# Side-chain replacements in a minibinder against a Paracoccus BLUF domain-containing protein

The binder covered an exposed strand of the target, a BLUF domain-containing protein from Paracoccus, along with a nonpolar helical patch and the charged residues around it. All structures and outcomes described here were estimated by computation, not measured.

Target sequence: MTSDLADIEGLAYYLYRSAARPGLNGEDLQLILSSARRRNQSLGLTGCLHHEDGLFFQWLEGPADGLREVVALLEADERHQDLLVLDQGALQHRRFQDWRMRFSDRDRASLMDWFAGSDSSTVHRGDYVGGVVAFMMSVTV

Starting binder, 65 residues: MKVIDLEVNGKRYRIYIMEPRKGEYTAEVDDLDSEDLTFLRAKNKEEIEKKISSVIKDDDFRIKN

The binder's fourth strand paired with the target's backbone from Asp119 to Arg125. Each mutant carried replacements in the binder and was built on, and compared with, the best design so far.

## Tryptophan in place of Arg41, serine in place of Lys51

Arg41, on the fourth strand, formed a salt bridge with target Asp113 and hydrogen bonds to the backbone of Gly117 and Asp119. Lys51, in the binder's helix, paired with target Asp119. The mutant underperformed in silico. Trp41 lay against target Ala116 and Ser121 in a shifted pose, and Ser51 made no lasting contact. Losing both salt bridges probably loosened this end of the interface.

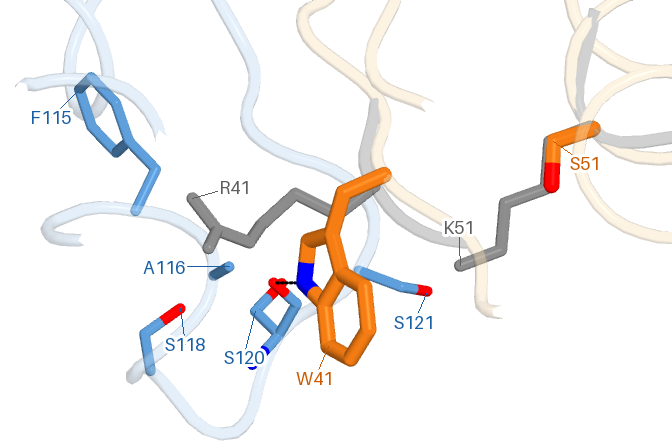
Tryptophan in place of Arg41 and serine in place of Lys51 near target Ala116 and Ser121, with the old binder laid onto the new pose (old side chains gray, new orange, target residues blue). Only one of the repeated predictions is pictured each time, with dashes for its possible hydrogen bonds; the text counts only contacts that most of the models share.

## Serine in place of Asp30, arginine in place of Glu35, histidine in place of Phe39, phenylalanine in place of Arg41

Asp30 and Arg41 paired with target Arg17 and Asp113, Glu35 met target Arg125, and Phe39 covered the nonpolar patch of Met112, Phe115, Ala116 and Tyr128. The predicted loss was large. No reliable pose emerged, so the broken charge pairs and more polar residue 39 were only possible causes.

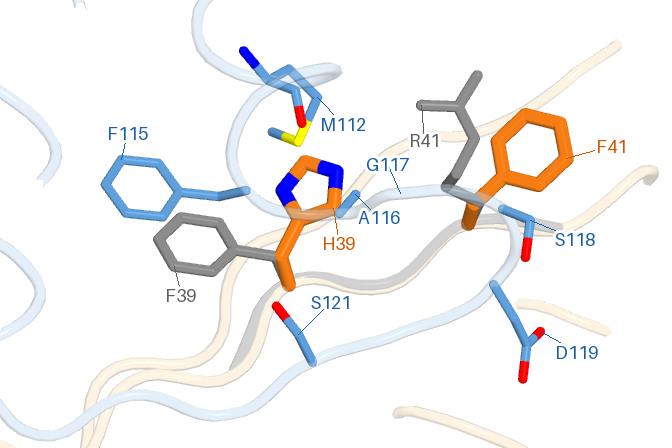
Histidine in place of Phe39 and phenylalanine in place of Arg41, laid onto the earlier pose near target Met112, Phe115 and Asp119.

## Isoleucine in place of Arg41

Only Arg41, the partner of target Asp113 and the adjoining loop, changed. Predicted binding was weaker. Ile41 rested on target Phe115, Ala116 and Ser121, and its backbone bond moved from Asp119 to Ser121. A long, positive side chain apparently helped keep the strands aligned.

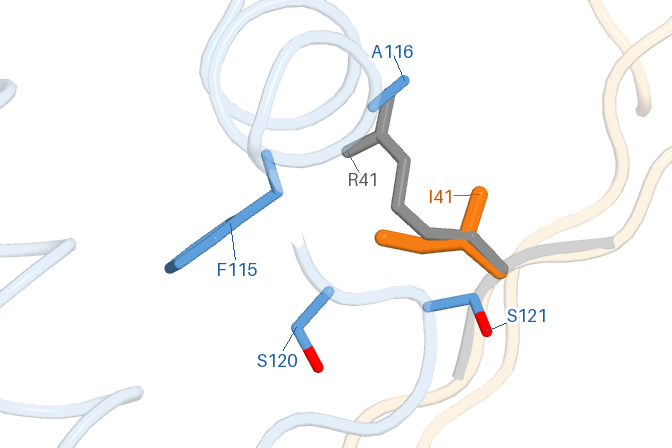
Isoleucine in place of Arg41 near target Phe115, Ala116 and Ser121, with the old binder laid onto the new pose.

## Lysine in place of Glu28, threonine in place of Leu37

Glu28, on the third strand, formed a salt bridge with target Arg17, while Leu37 lay against target Arg125 and Tyr128. The mutant underperformed by a wide margin in silico and could not be placed with confidence. Lysine may have repelled Arg17, and threonine offered less nonpolar surface.

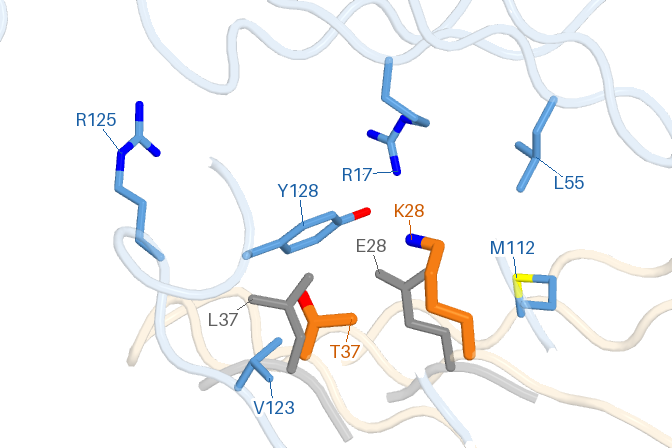
Threonine in place of Leu37 and lysine in place of Glu28 near target Arg17 and Tyr128.

## Aspartate in place of Glu19

Glu19 sat in a binder loop with no steady hold on the target. Shortening it gave a predicted gain, and the replacement was kept. Asp19 made backbone hydrogen bonds with target Asp53 and Arg106, and binder Met18 reached target Glu52 and Leu55. A better-seated loop seemingly outweighed the like charge of Asp53 and two lost polar links to target Arg17.

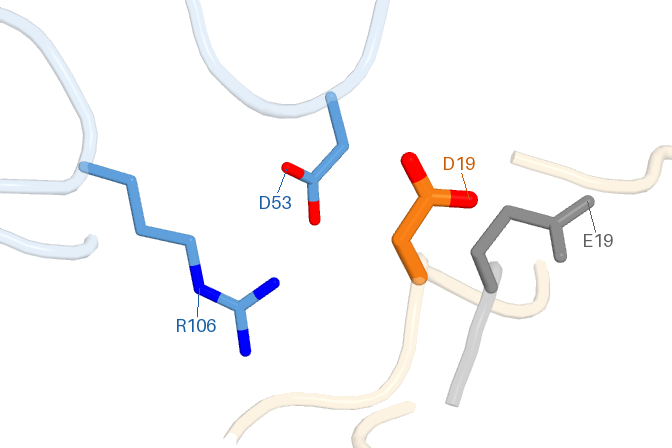
Aspartate in place of Glu19 beside target Asp53 and Arg106.

## Glutamate in place of Asp19, serine in place of Thr26, leucine in place of Asp36 and Phe39

Asp19 held target Asp53 and Arg106, and Thr26 grazed target Met112. Asp36 met target Thr122 and His124, and Phe39 covered the nonpolar patch. A predicted loss followed. Glu19 disengaged, and Leu39 kept target Met112 and Phe115 but missed Ala116 and Tyr128. Either could have been responsible, since Ser26 and Leu36 retained some contact.

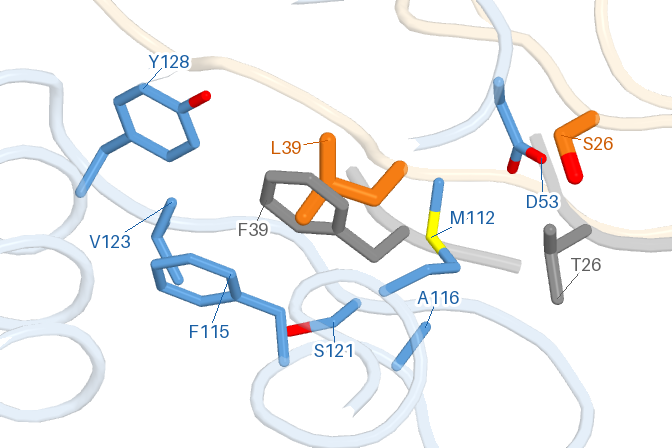
Leucine in place of Phe39 and serine in place of Thr26 near target Met112, Phe115 and Tyr128.

## Leucine in place of Met18, glutamate in place of Arg21 and Thr26, histidine in place of Arg41

Met18 nestled among target Glu52, Asp53, Leu55 and Met112. Arg21 and Arg41 paired with target Asp107 and Asp113, and Thr26 brushed the latter. Predicted binding was far weaker, with no dependable pose. Making the binder much more negative beside these acids plausibly caused repulsion.

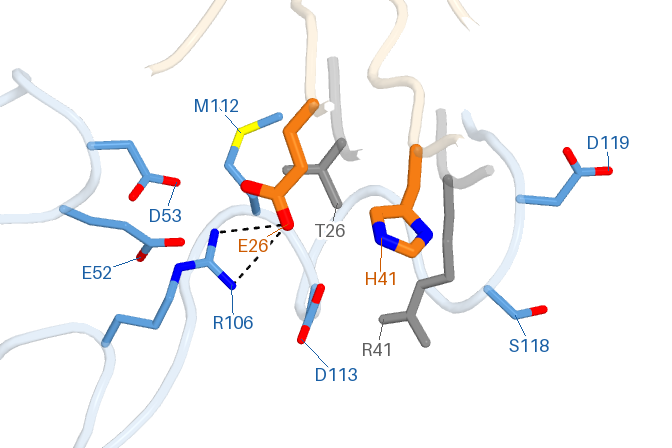
Histidine in place of Arg41 and glutamate in place of Thr26 near target Asp53, Met112 and Asp113.

## Glutamine in place of Glu35, threonine in place of Phe39 and Arg41, methionine in place of Lys51

Glu35 lay along target Arg125, Phe39 occupied the nonpolar patch, and Arg41 and Lys51 paired with target Asp113 and Asp119. The result was a large predicted loss. Gln35 preserved its contacts, but Thr39 covered less of the patch and both salt bridges disappeared, changes that probably compounded one another.

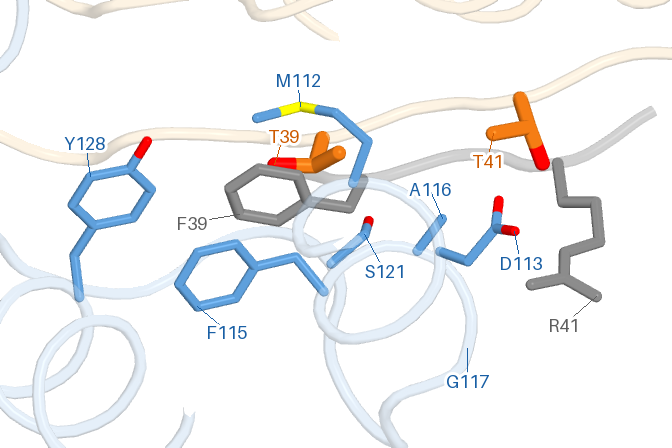
Threonine in place of Phe39 and Arg41 near target Met112, Asp113 and Ala116.

## Threonine in place of Glu28, lysine in place of Arg41

Glu28 touched target Arg17 and Met112, while Arg41 held target Asp113, Gly117 and Asp119. The mutant outperformed the best design so far in silico, and both replacements were carried forward. Lys41 retained those links and added target Ala116. Thr28 gave up the Arg17 salt bridge, but binder Tyr16 hydrogen-bonded to that arginine, and binder Glu24 paired with target Arg106. Conserving the charge at 41 likely preserved the anchor, though neither replacement was tested alone.

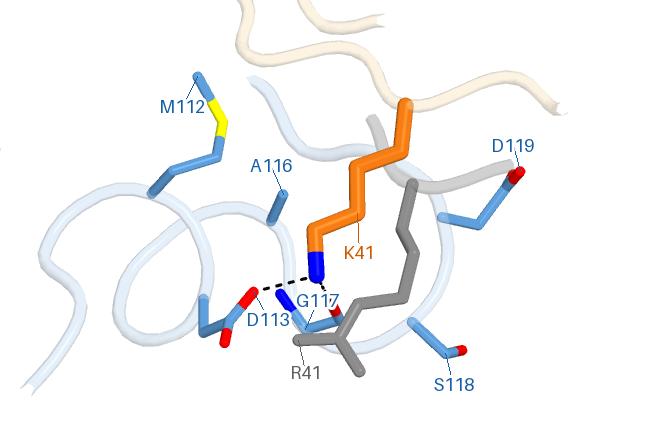
Lysine in place of Arg41 near target Asp113, Gly117 and Asp119.

## Isoleucine in place of Val3 and Leu37

Val3, on the first strand, skimmed target Asp82. Leu37 bonded to the backbone of target Val123 and leaned on Tyr128. Predicted binding was stronger, and both isoleucines stayed. Ile3 also brushed target Ala19 and Gln81, while Ile37 kept the same partners. These small differences did not clearly explain the gain.

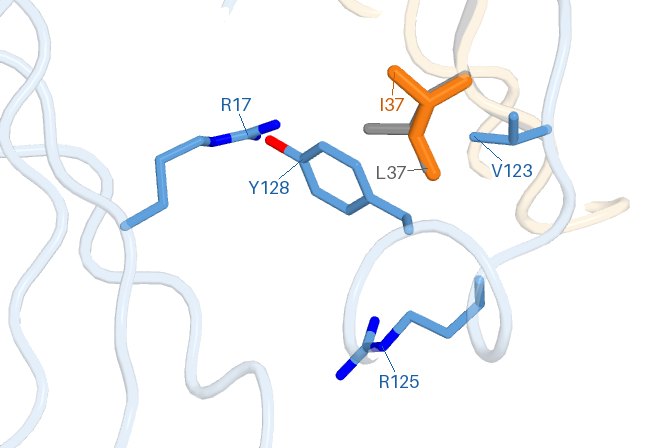
Isoleucine in place of Leu37 near target Val123, Arg125 and Tyr128.

## Glycine in place of Ala27

Ala27, on the third strand, made only glancing contact with target Met112. Removing its methyl group brought a predicted loss. That contact persisted, but binder Glu24 lost its salt bridge to target Arg106. Glycine may have made the strand too flexible.

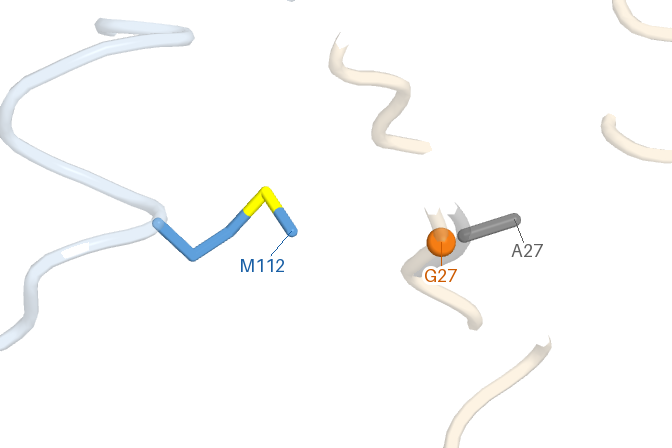
Glycine in place of Ala27 near target Met112.

## Isoleucine in place of Tyr16 and Ser34, valine in place of Arg21, arginine in place of Glu24

Tyr16 and Ser34 hydrogen-bonded to target Arg17 and His124, while Arg21 and Glu24 paired with target Asp53 and Arg106. In silico, the mutant underperformed badly. The pose shifted, with Ile16 against target Leu55 and Arg24 paired with target Asp113. This new salt bridge apparently could not offset the four lost polar links.

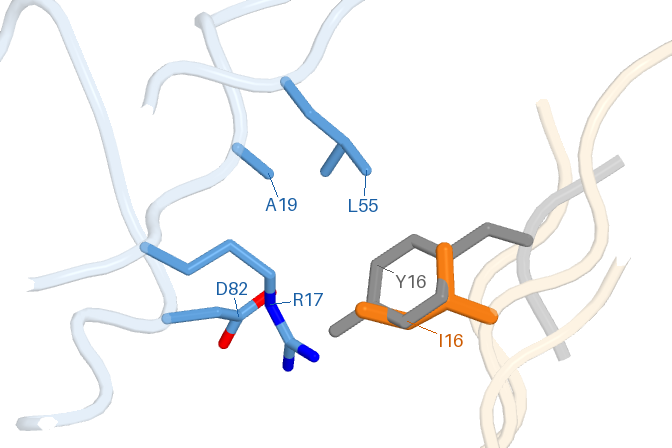
Isoleucine in place of Tyr16 near target Arg17 and Leu55.

## Serine in place of Glu7, leucine in place of Ile37, alanine in place of Leu40, phenylalanine in place of Lys41

Glu7 and Leu40 had little or no target contact. Ile37 met target Val123 and Tyr128, and Lys41 held target Asp113 and the adjoining loop. Predicted binding was much weaker. The strand slipped, so that binder residues 37 and 39 bonded to target Arg125 and Val123, two places along. Phe41 touched only target Ala116, again suggesting a lost anchor.

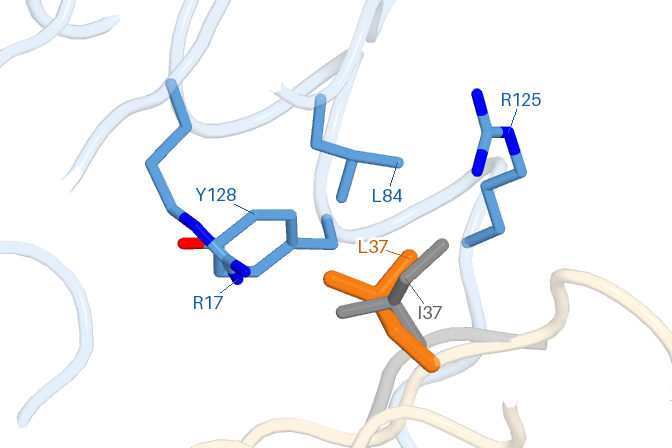
Leucine in place of Ile37 near target Arg125 and Tyr128, with the old binder laid onto the new pose.

## Isoleucine in place of Lys2, histidine in place of Arg21, serine in place of Thr26, methionine in place of Phe39

Lys2 had no steady target partner, and Arg21 paired with target Asp53 but crowded the like-charged Arg106. Thr26 and Phe39 rested on the nonpolar patch. The four replacements produced a predicted gain and were retained. His21 stayed against target Arg106, Ser26 against Met112, and Met39 against Met112, Phe115, Ser121 and Tyr128. Reduced repulsion and methionine's flexible reach may have helped, but their effects could not be separated.

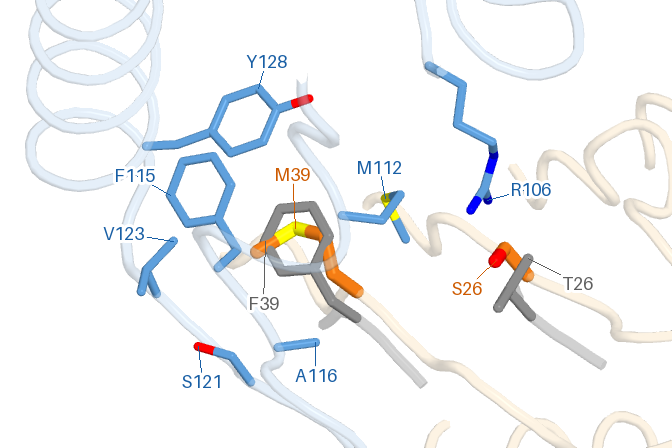
Methionine in place of Phe39 and serine in place of Thr26 near target Met112, Phe115 and Tyr128.

## Leucine in place of Asp36

Asp36, on the fourth strand, touched target Thr122 and hydrogen-bonded to His124. Predicted binding was about the same, and aspartate stayed. Leu36 lay against both residues, perhaps offsetting the hydrogen bonds to His124 lost from binder positions 34 and 36.

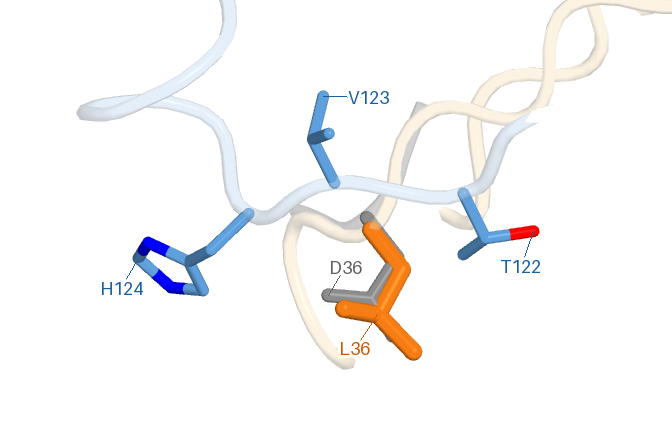
Leucine in place of Asp36 near target Thr122 and His124.

## Lysine in place of Asp36

This replacement reversed the charge facing target Thr122 and His124. It brought no clear predicted gain or loss and was not adopted. Lys36 touched only Thr122, and the same two hydrogen bonds vanished, suggesting that they contributed little.

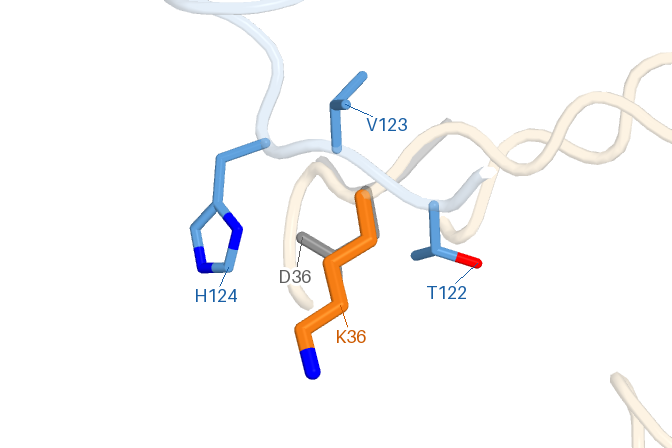
Lysine in place of Asp36 near target Thr122 and His124.

## The accumulated replacements

The best design overall carried Ile2, Ile3, Asp19, His21, Ser26, Thr28, Ile37, Met39 and Lys41. It far outperformed the starting binder in silico, and its interface was modelled with confidence.

Final binder: MIIIDLEVNGKRYRIYIMDPHKGEYSATVDDLDSEDITMLKAKNKEEIEKKISSVIKDDDFRIKN

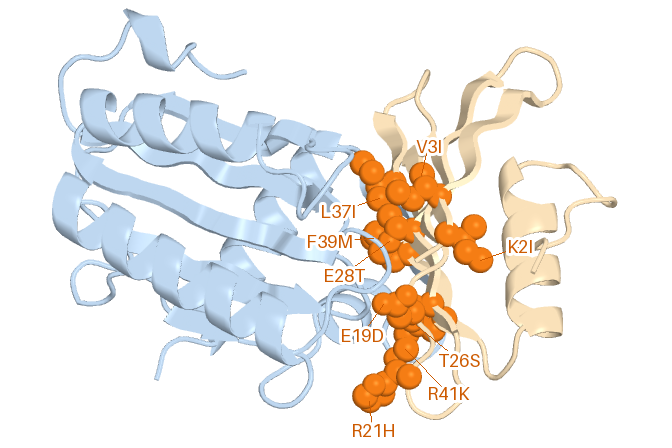
The final complex, with the target pale blue, the binder pale orange and side chains that differ from the start as orange spheres.

The predictions favored a fourth strand paired with target Asp119 through Arg125 and anchored by lysine or arginine at binder position 41, beside target Asp113. They favored methionine or phenylalanine at 39 over the nonpolar patch, and isoleucine or leucine at 37 against target Tyr128, although those positions changed only alongside others. Aspartate was preferred to glutamate at 19, beside target Asp53. Binder Tyr16, Met18 and Lys51 supplied flanking contacts, while position 36 tolerated acidic, basic and nonpolar side chains.

The predictions disfavored an uncharged residue at 41 and glycine at 27. On the less certain evidence of combined replacements, they also disfavored polar residues at 37 or 39, positive charge facing target Arg17, and glutamates at 21 and 26 near the target's acidic residues.